# Nanobody recognition of an integrase DNA-binding domain

The target was the integrase DNA-binding domain-containing protein from Alcaligenaceae.

Target sequence: MGFPTDLKIRTLSSDAKEQLLNDGDGLYLRVRASSKSWLYRYKSGEKQIKIGLGAYPTVTLAMARALTKEANALRAQSIHPQDAR

Starting nanobody, numbered sequentially rather than by an antibody scheme: QVQLQESGGGLVQAGGSLRLSCAASGSTSSPFSMGWYRQAPGKQRELVAVILREMLFYADSVKGRFTISRDNAKNTVYLQMDSLRPEDTAVYYCNARALGGKLYSYWGQGTQVTVSS

Predicted structure:
């Protein structure tokens, strides 16, 4: 299990290529040169669904994990998330 | 400690509309999810709609008829219920989940919605 910590997250940077760090259970941290954001990914049939959860550190690691756990629980009941946009 | 104050329940004719409100108070941090569950007599409590950050979840039975929204400044969630049916008759409970020293889950007292045919 390669979960990032808040200390590791604060120091992450990617010069040219984005990095996608897996926290498990469908939660990823997308790291770019000047930004970090949370991504929730899951499969629906053959499609890979990706939903943004917000920017780090506005959305903390603890909050991103809580959001992911709840989304997974709702999906286990065949309730699928919708984008609020 | 979070307290939930529900309002907006009542009696309405089938095909009508009703708007539920639920305000959370007593916490210095915003709840990370808020939503509505309902329980009809003799049935289990079921999810109606949840707003989880920017994600919206709806039970299939209400999709397209109910809309959940949130006023982040007031820590208040709304449930706009349109095209109401007699089967929507239930006690509607507000739920909020907040992160403090641990994960907390809070429930309102419930508000009755009755849809007459």

All structures and binding effects described here were computed, not observed in experiments.

## 1. Mutant F57Y

Phe57, in the nanobody's CDR2, lay against Ala71, Leu74, Ile79, His80 and Pro81 of the target. With tyrosine in its place, predicted affinity decreased, and the starting design remained the current lead. The mutant could not be placed reliably. Tyrosine adds only a hydroxyl group, which may have lacked room or a hydrogen-bond partner in this largely nonpolar patch.

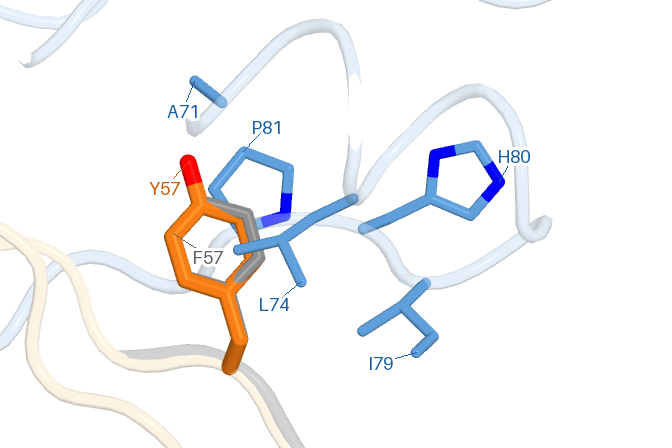
F57Y beside target Ala71, Leu74, Ile79, His80 and Pro81, with the old side chain in gray, the new one in orange and target residues in blue. Dashes in these pictures mark polar contacts in a single prediction; only those that persist from model to model count as bonds in the text.

## 2. Mutant S30N

Ser30, in CDR1, had no lasting contact with the target. The asparagine mutant ranked level with the current lead and was not kept. Asn30 also stayed clear of the target, so exchanging these small polar residues probably mattered little, although nanobody Leu56 lost touch with target Ala84.

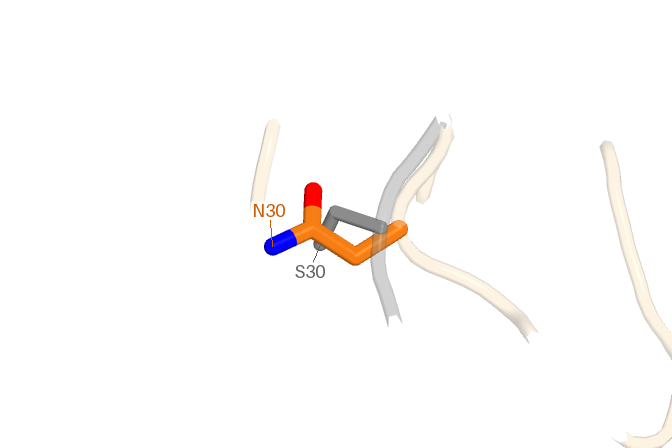
S30N, with no target residue near enough to be shown.

## 3. Mutant Y58F

Tyr58 of CDR2 only grazed target Ile79 and Gln82. Removing its hydroxyl left predicted affinity essentially unchanged, and the current lead stayed. Phe58 made no persistent contact, suggesting that the original ones had contributed little.

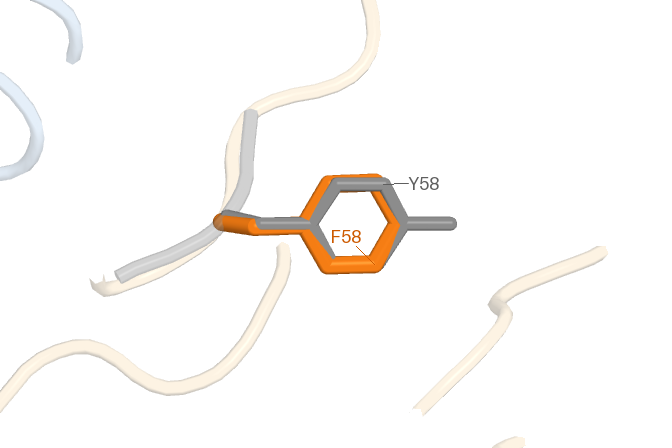
Y58F, with no target residue within drawing range.

## 4. Mutant L52G, F57L, L99Y

Leu52 of CDR2 rested on the target helix at Leu67, Glu70 and Ala71. Phe57 covered the patch around target Leu74 and Pro81, and Leu99 of CDR3 met target Ala62 and Met63. The triple mutant ranked far lower and was discarded. No dependable binding mode emerged. Deleting one side chain and shrinking another probably left gaps in the nonpolar interface, but the effects could not be separated from that of the bulkier Tyr99.

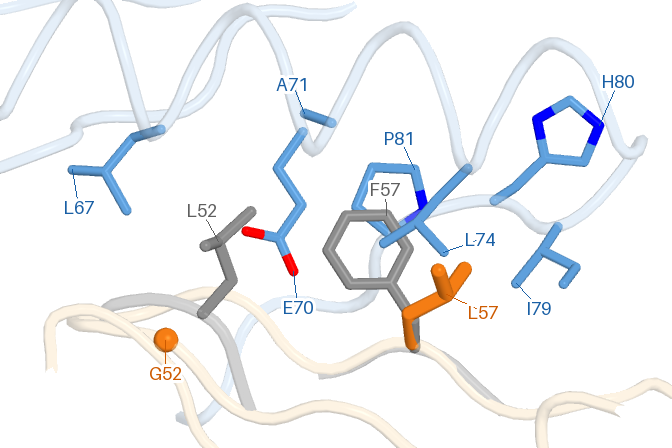
F57L and L52G near target Leu67, Glu70, Ala71, Leu74, Ile79, His80 and Pro81.

## 5. Mutant F32S, L52R, E54Y

Phe32 of CDR1 touched target Met63, Ala66 and Leu67, the last of which it shared with Leu52. Glu54 of CDR2 formed a hydrogen bond between its backbone and that of target Ala84. Predicted affinity fell sharply, leaving the current lead in place. The mutant's position on the target was uncertain. Replacing both hydrophobic partners of target Leu67 with polar residues was a plausible cause, though no single change could be blamed.

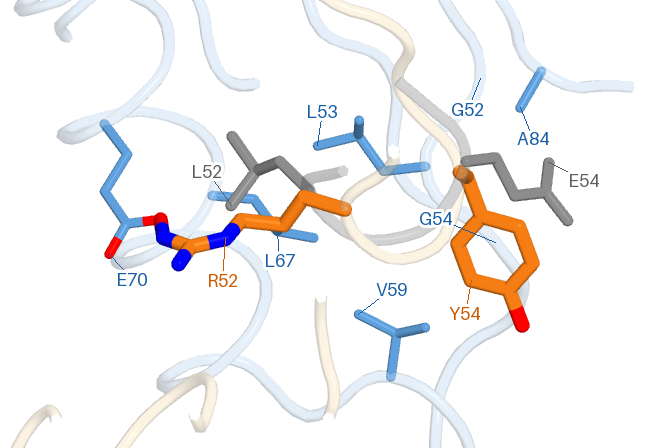
E54Y and L52R with target residues including Leu53, Val59, Leu67, Glu70 and Ala84.

## 6. Mutant R53E, F57H, R97E

Arg53 of CDR2 leaned on target Leu67, Phe57 occupied its nonpolar patch, and Arg97 of CDR3 formed a salt bridge with target Glu70. This mutant ranked far below the current lead and was dropped. It had no well-defined pose. Glu97 would be expected to repel target Glu70, and histidine is more polar than phenylalanine, but any of the three changes may have contributed.

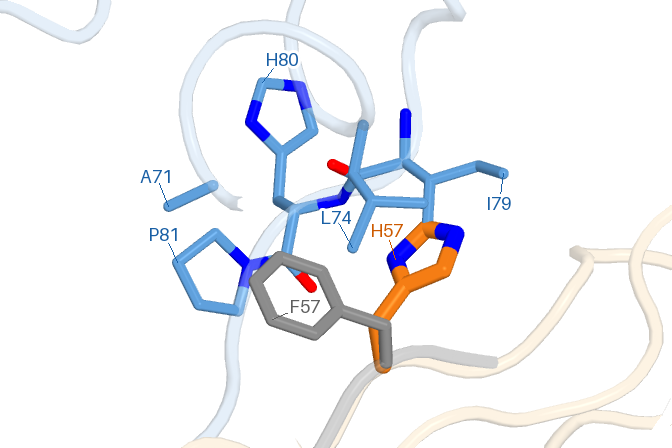
F57H beside target Ala71, Leu74, Ile79, His80 and Pro81.

## 7. Mutant L99V

Leu99 of CDR3 contacted target Ala62 and Met63. Shortening it to valine made no appreciable difference to the ranking, so leucine was retained. Val99 still reached Met63, which may have been enough. The contact with Ala62 disappeared at no evident cost, as did those of nanobody Phe32 with target Ala66 and nanobody Leu52 with target Ala71.

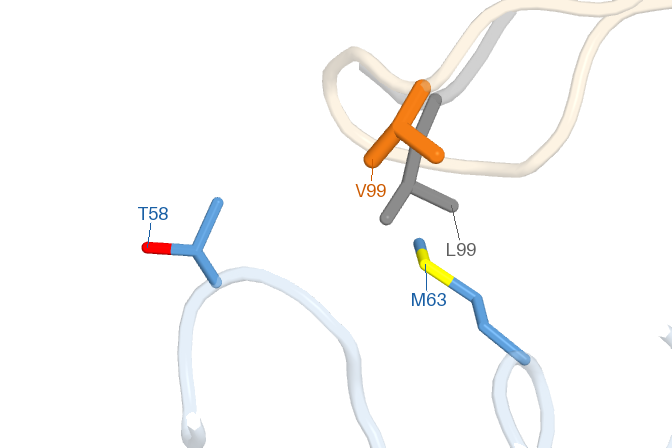
L99V near target Thr58 and Met63.

## 8. Mutant V50L, F57Y, L99G

Val50 of CDR2 had no consistent target contact, whereas Phe57 lay on the Leu74 patch and Leu99 on target Ala62 and Met63. The combination ranked lower and was not adopted. Its placement was unreliable. Since F57Y alone had behaved similarly, that change could have accounted for the result, leaving the effects of Leu50 and Gly99 unknown.

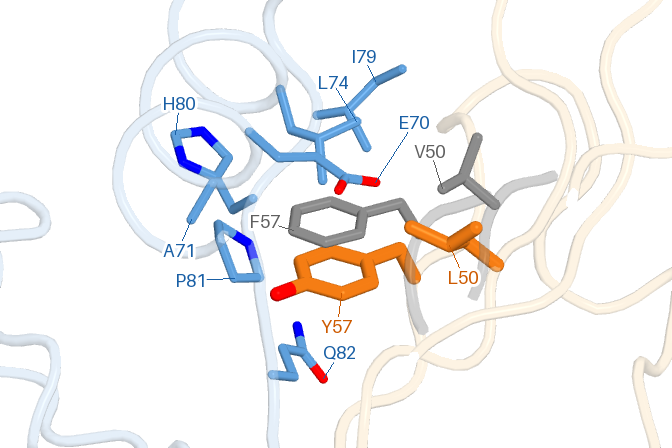
F57Y and V50L with target Glu70, Ala71, Leu74 and Ile79 to Gln82.

## 9. Mutant L52R

Nanobody Leu52, seated on target Leu67, Glu70 and Ala71, was changed to arginine on its own. Predicted affinity decreased greatly, and the current lead was unchanged. No convincing complex was obtained. Although arginine might in principle have paired with Glu70, the site apparently needed nonpolar coverage of Leu67 and Ala71. This change would have been enough to explain mutant 5.

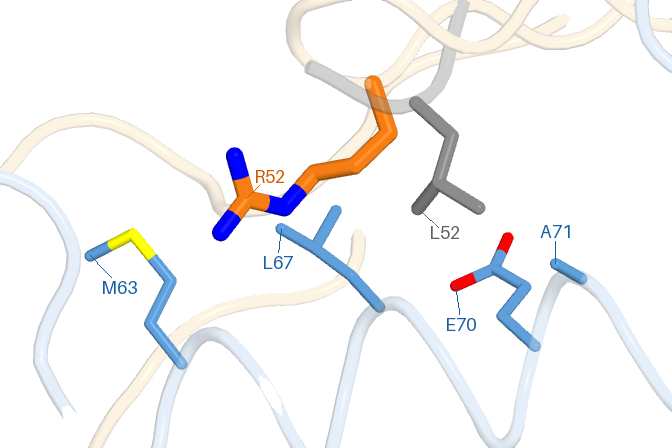
L52R near target Met63, Leu67, Glu70 and Ala71.

## 10. Mutant L52E

The same leucine on the target helix was next replaced by glutamate. The mutant ranked far lower and was set aside. Again the pose was unresolved. Repulsion from target Glu70 was possible, but the poor showing of both charges pointed to a shared cause, probably the cost of stripping water from a charged group at a hydrophobic site.

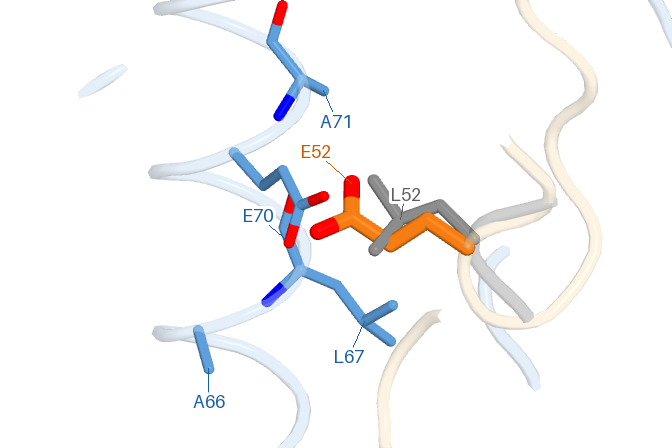
L52E near target Ala66, Leu67, Glu70 and Ala71.

## 11. Mutant F32W

Phe32 of CDR1 lay across target Met63, Ala66 and Leu67. With tryptophan there, predicted affinity held steady, and the change was not carried forward. The larger ring kept Leu67 but exchanged its other partners for target Leu53 and Val59. Elsewhere, nanobody Met55, Phe57 and Leu99 lost contact with target Pro81, His80 and Ala62, respectively. Gains and losses may have cancelled.

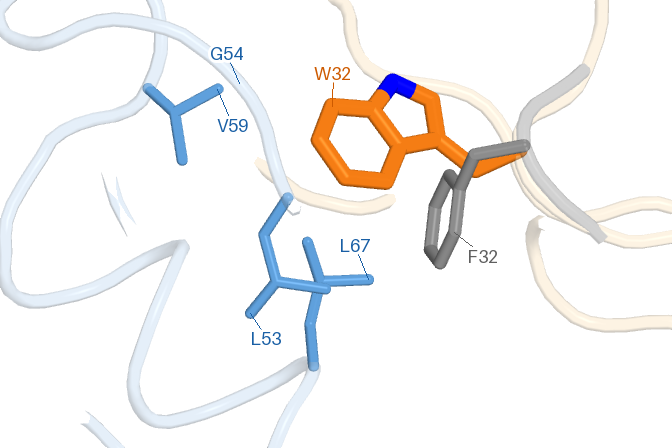
F32W with target Leu53, Gly54, Val59 and Leu67.

## 12. Mutant F32L

The same phenylalanine, on target Met63, Ala66 and Leu67, was changed to leucine. This mutant ranked higher and became the current lead. Leu32 touched Ala66 and Leu67 but not Met63, so added contact did not explain the gain. A smaller, flexible hydrophobic side chain may have fitted against the helix more easily than either aromatic ring.

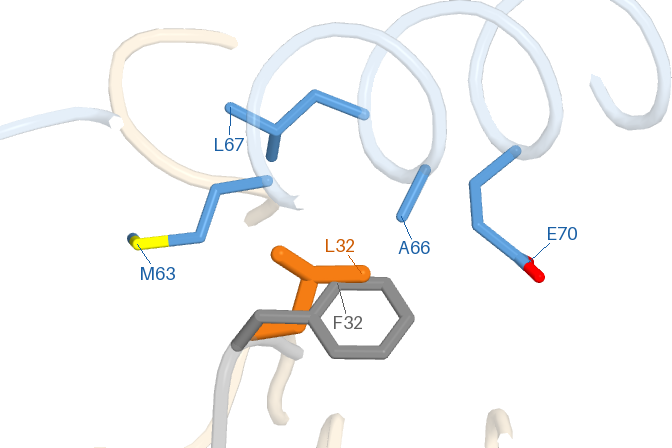
F32L with target Met63, Ala66, Leu67 and Glu70.

## 13. Mutant S30N, S33T, A98V

In the current lead, Ser30 and Ser33 of CDR1 and Ala98 of CDR3 all lacked stable target contacts, although Ser33 had hydrogen-bonded to target Glu70 in the starting design. Predicted affinity increased, and all three changes passed into the new current lead. Thr33 just brushed Glu70, while Asn30 and Val98 stayed off the target, so contacts explained little. The β-branched threonine and valine may have steadied the loops. S30N had been neutral earlier, but no change could be credited individually.

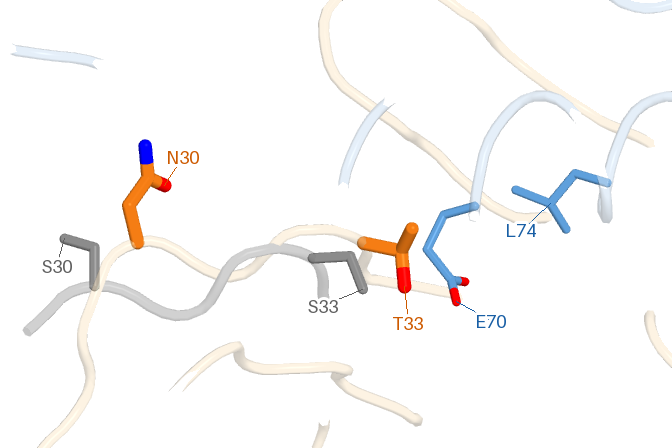
S33T and S30N, shown with target Glu70 and Leu74.

## 14. Mutant L99I

Leu99 of CDR3 now spanned target Ala62, Met63 and Ala66. Its isomer isoleucine ranked lower, and leucine stayed. Ile99 kept only Ala66, and closer contact between nanobody Thr33 and target Glu70 did not compensate. Valine, also β-branched, had been tolerated in the starting design while retaining Met63, so losing that residue was a likelier cause than branching as such.

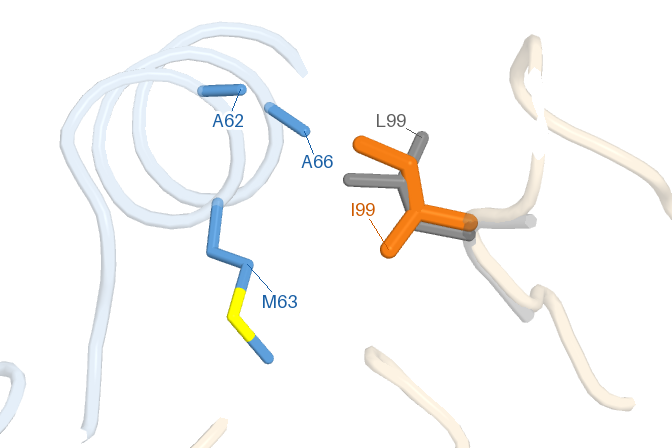
L99I beside target Ala62, Met63 and Ala66.

## 15. Mutant L103F

Leu103 of CDR3 made only glancing contact with target Glu70. Phenylalanine brought a large decrease in predicted affinity and was rejected. The ring settled on target Ala66, while nanobody Leu99 lost Ala62 and Ala66, and nanobody Val50 lost a contact it had acquired with target Leu74. The new side chain appeared to have displaced more useful packing than it supplied.

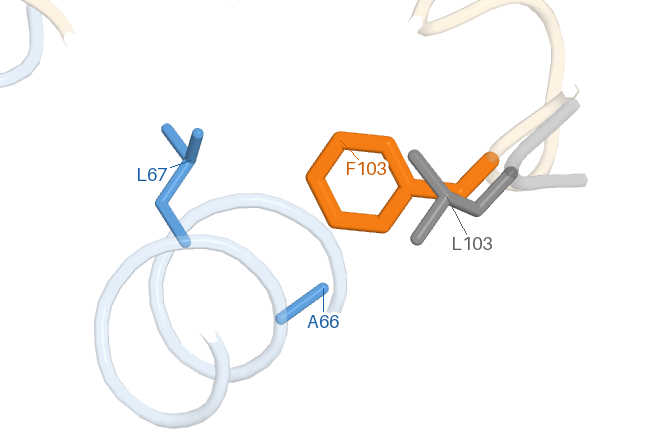
L103F near target Ala66 and Leu67.

## 16. Mutant R53H, L56I, L99V

Nanobody Arg53 touched target Leu67 and hydrogen-bonded to the backbone of target Leu53. Leu56 of CDR2 paired backbones with target Gln82, and Leu99 covered target Ala62, Met63 and Ala66. The mutant ranked far lower, so the current lead stood. Both hydrogen bonds survived, but His53 lay against target Leu53 instead of Leu67, and Val99 reached only Met63. Nanobody Leu32 and Val50 also lost target Ala66 and Leu74, respectively. Looser packing along the helix was a possible cause, though it could not be traced to one change.

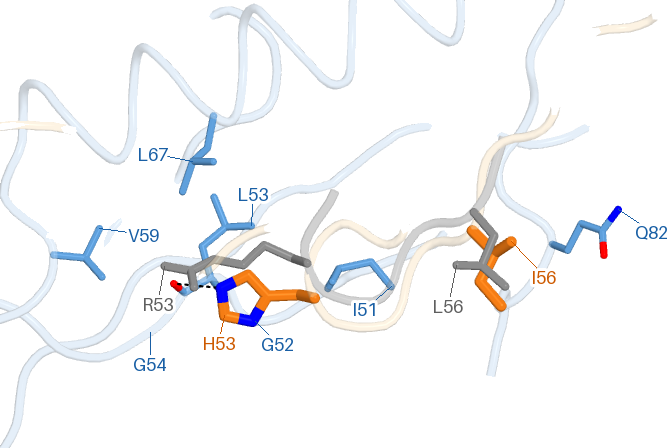
R53H and L56I with target Ile51 to Gly54, Val59, Leu67 and Gln82.

## 17. Mutant P31L

Pro31 of CDR1 did not engage the target in any sustained way. With leucine there, predicted affinity increased, and the mutant took over as the current lead. Leu31 itself only skimmed target Met63, but nanobody Asn30 now met Met63, Leu32 reached target Glu70, and Met55 reached target Tyr42. Removing proline's backbone constraint may have let the loop settle closer, making the benefit mostly indirect.

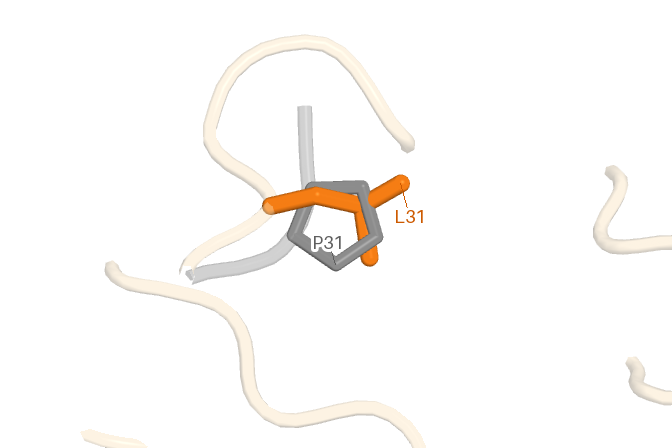
P31L, with no target residue close enough to appear.

## 18. Mutant L52W, Y58F, L103Q

Leu52 sat on target Leu67, Glu70 and Ala71, Tyr58 now rested on target Gln82, and Leu103 grazed Glu70. The triple mutant ranked lower and was not retained. Trp52 touched target Tyr40, Ile51, Leu53, Leu67 and Ala71 and hydrogen-bonded to the Leu67 backbone. Phe58 kept Gln82, while Gln103 had no regular partner.

Nanobody Met55 shifted from target Tyr40 and Tyr42 to Gln82 and Asp83, and at target Glu70, Thr33 gained packing while Arg97 lost it. The bulky indole may have crowded Met55 out of its site, although the other changes could also have mattered.

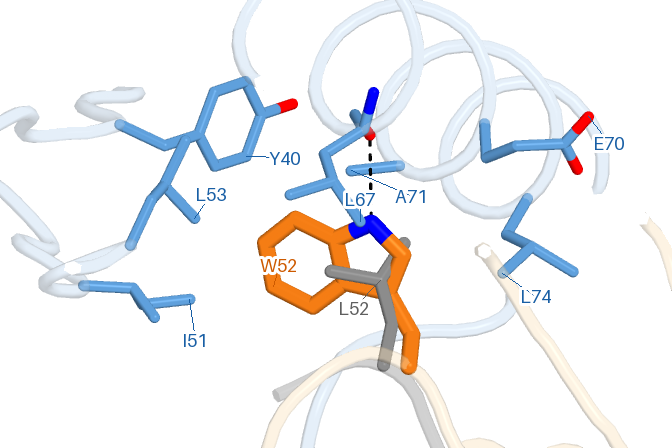
L52W among target Tyr40, Ile51, Leu53, Leu67, Glu70, Ala71 and Leu74.

## 19. Mutant R53Y, E54Q, L56I

In CDR2, Arg53 contacted target Leu53 and Leu67, with a hydrogen bond to the backbone of the former. Glu54 and Leu56 paired backbones with target Ala84 and Gln82, respectively, and Leu56 also touched Ala84. Predicted affinity dropped steeply, and the current lead was kept.

All these interactions persisted, and Tyr53 added target Gly54 and Val59. However, nanobody Leu32, Val50 and Met55 lost target Glu70, Leu74 and Tyr42, respectively. Like mutant 16, this one replaced Arg53 and introduced Ile56, so either change may have disturbed the wider fit.

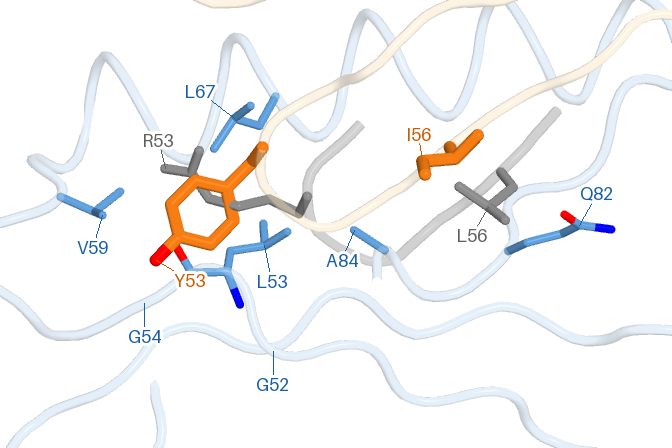
R53Y and L56I with target Gly52 to Gly54, Val59, Leu67, Gln82 and Ala84.

## The final design

The best design overall was mutant 17, carrying S30N, P31L, F32L, S33T and A98V. It ranked far higher than the starting nanobody, and its interface was predicted with confidence.

Final sequence: QVQLQESGGGLVQAGGSLRLSCAASGSTSNLLTMGWYRQAPGKQRELVAVILREMLFYADSVKGRFTISRDNAKNTVYLQMDSLRPEDTAVYYCNARVLGGKLYSYWGQGTQVTVSS

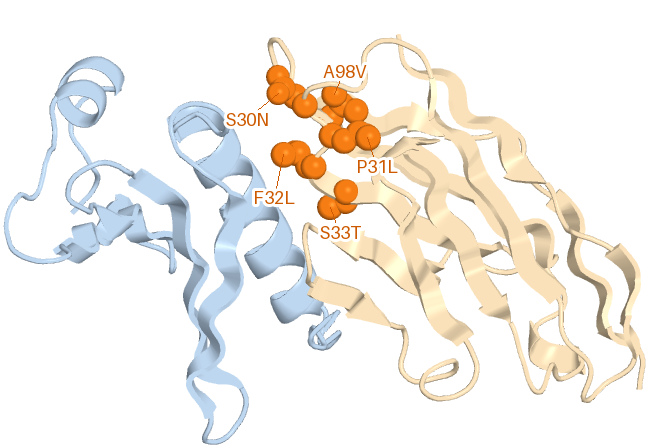
The final complex, with the target in pale blue, the nanobody in pale orange and the side chains that differ from the start as orange spheres.

## What the predictions favored

The predictions favored nonpolar coverage of the target's helical face from Ala62 to Leu74 and the adjoining loop. CDR2 carried much of this, with Leu52 on target Leu67 and Ala71, Phe57 on Leu74, Ile79 and Pro81, and Met55 reaching Tyr40, Tyr42 and Ile51. Val50 and framework Leu47 added contacts with target Leu74 and Ile79. Leucine was preferred to aromatic residues at nanobody position 32 and to isoleucine at 99, and both leucines met target Met63 and Ala66 in the final design. Leucine also outranked proline at position 31, while Thr33 and Val98 were favored only as part of a group.

Polar interactions completed the modelled interface. Nanobody Arg97 formed a salt bridge with target Glu70, Arg53 bonded to the target Leu53 backbone, and the backbones of Glu54 and Leu56 paired with target Ala84 and Gln82. Keeping these residues was the safer course, although none was tested alone.

The clearest things to avoid in the nanobody were a charge at position 52, a hydroxyl on the ring at 57 and phenylalanine at 103. Larger side chains that found new contacts did not raise predicted affinity when their neighbors lost established ones.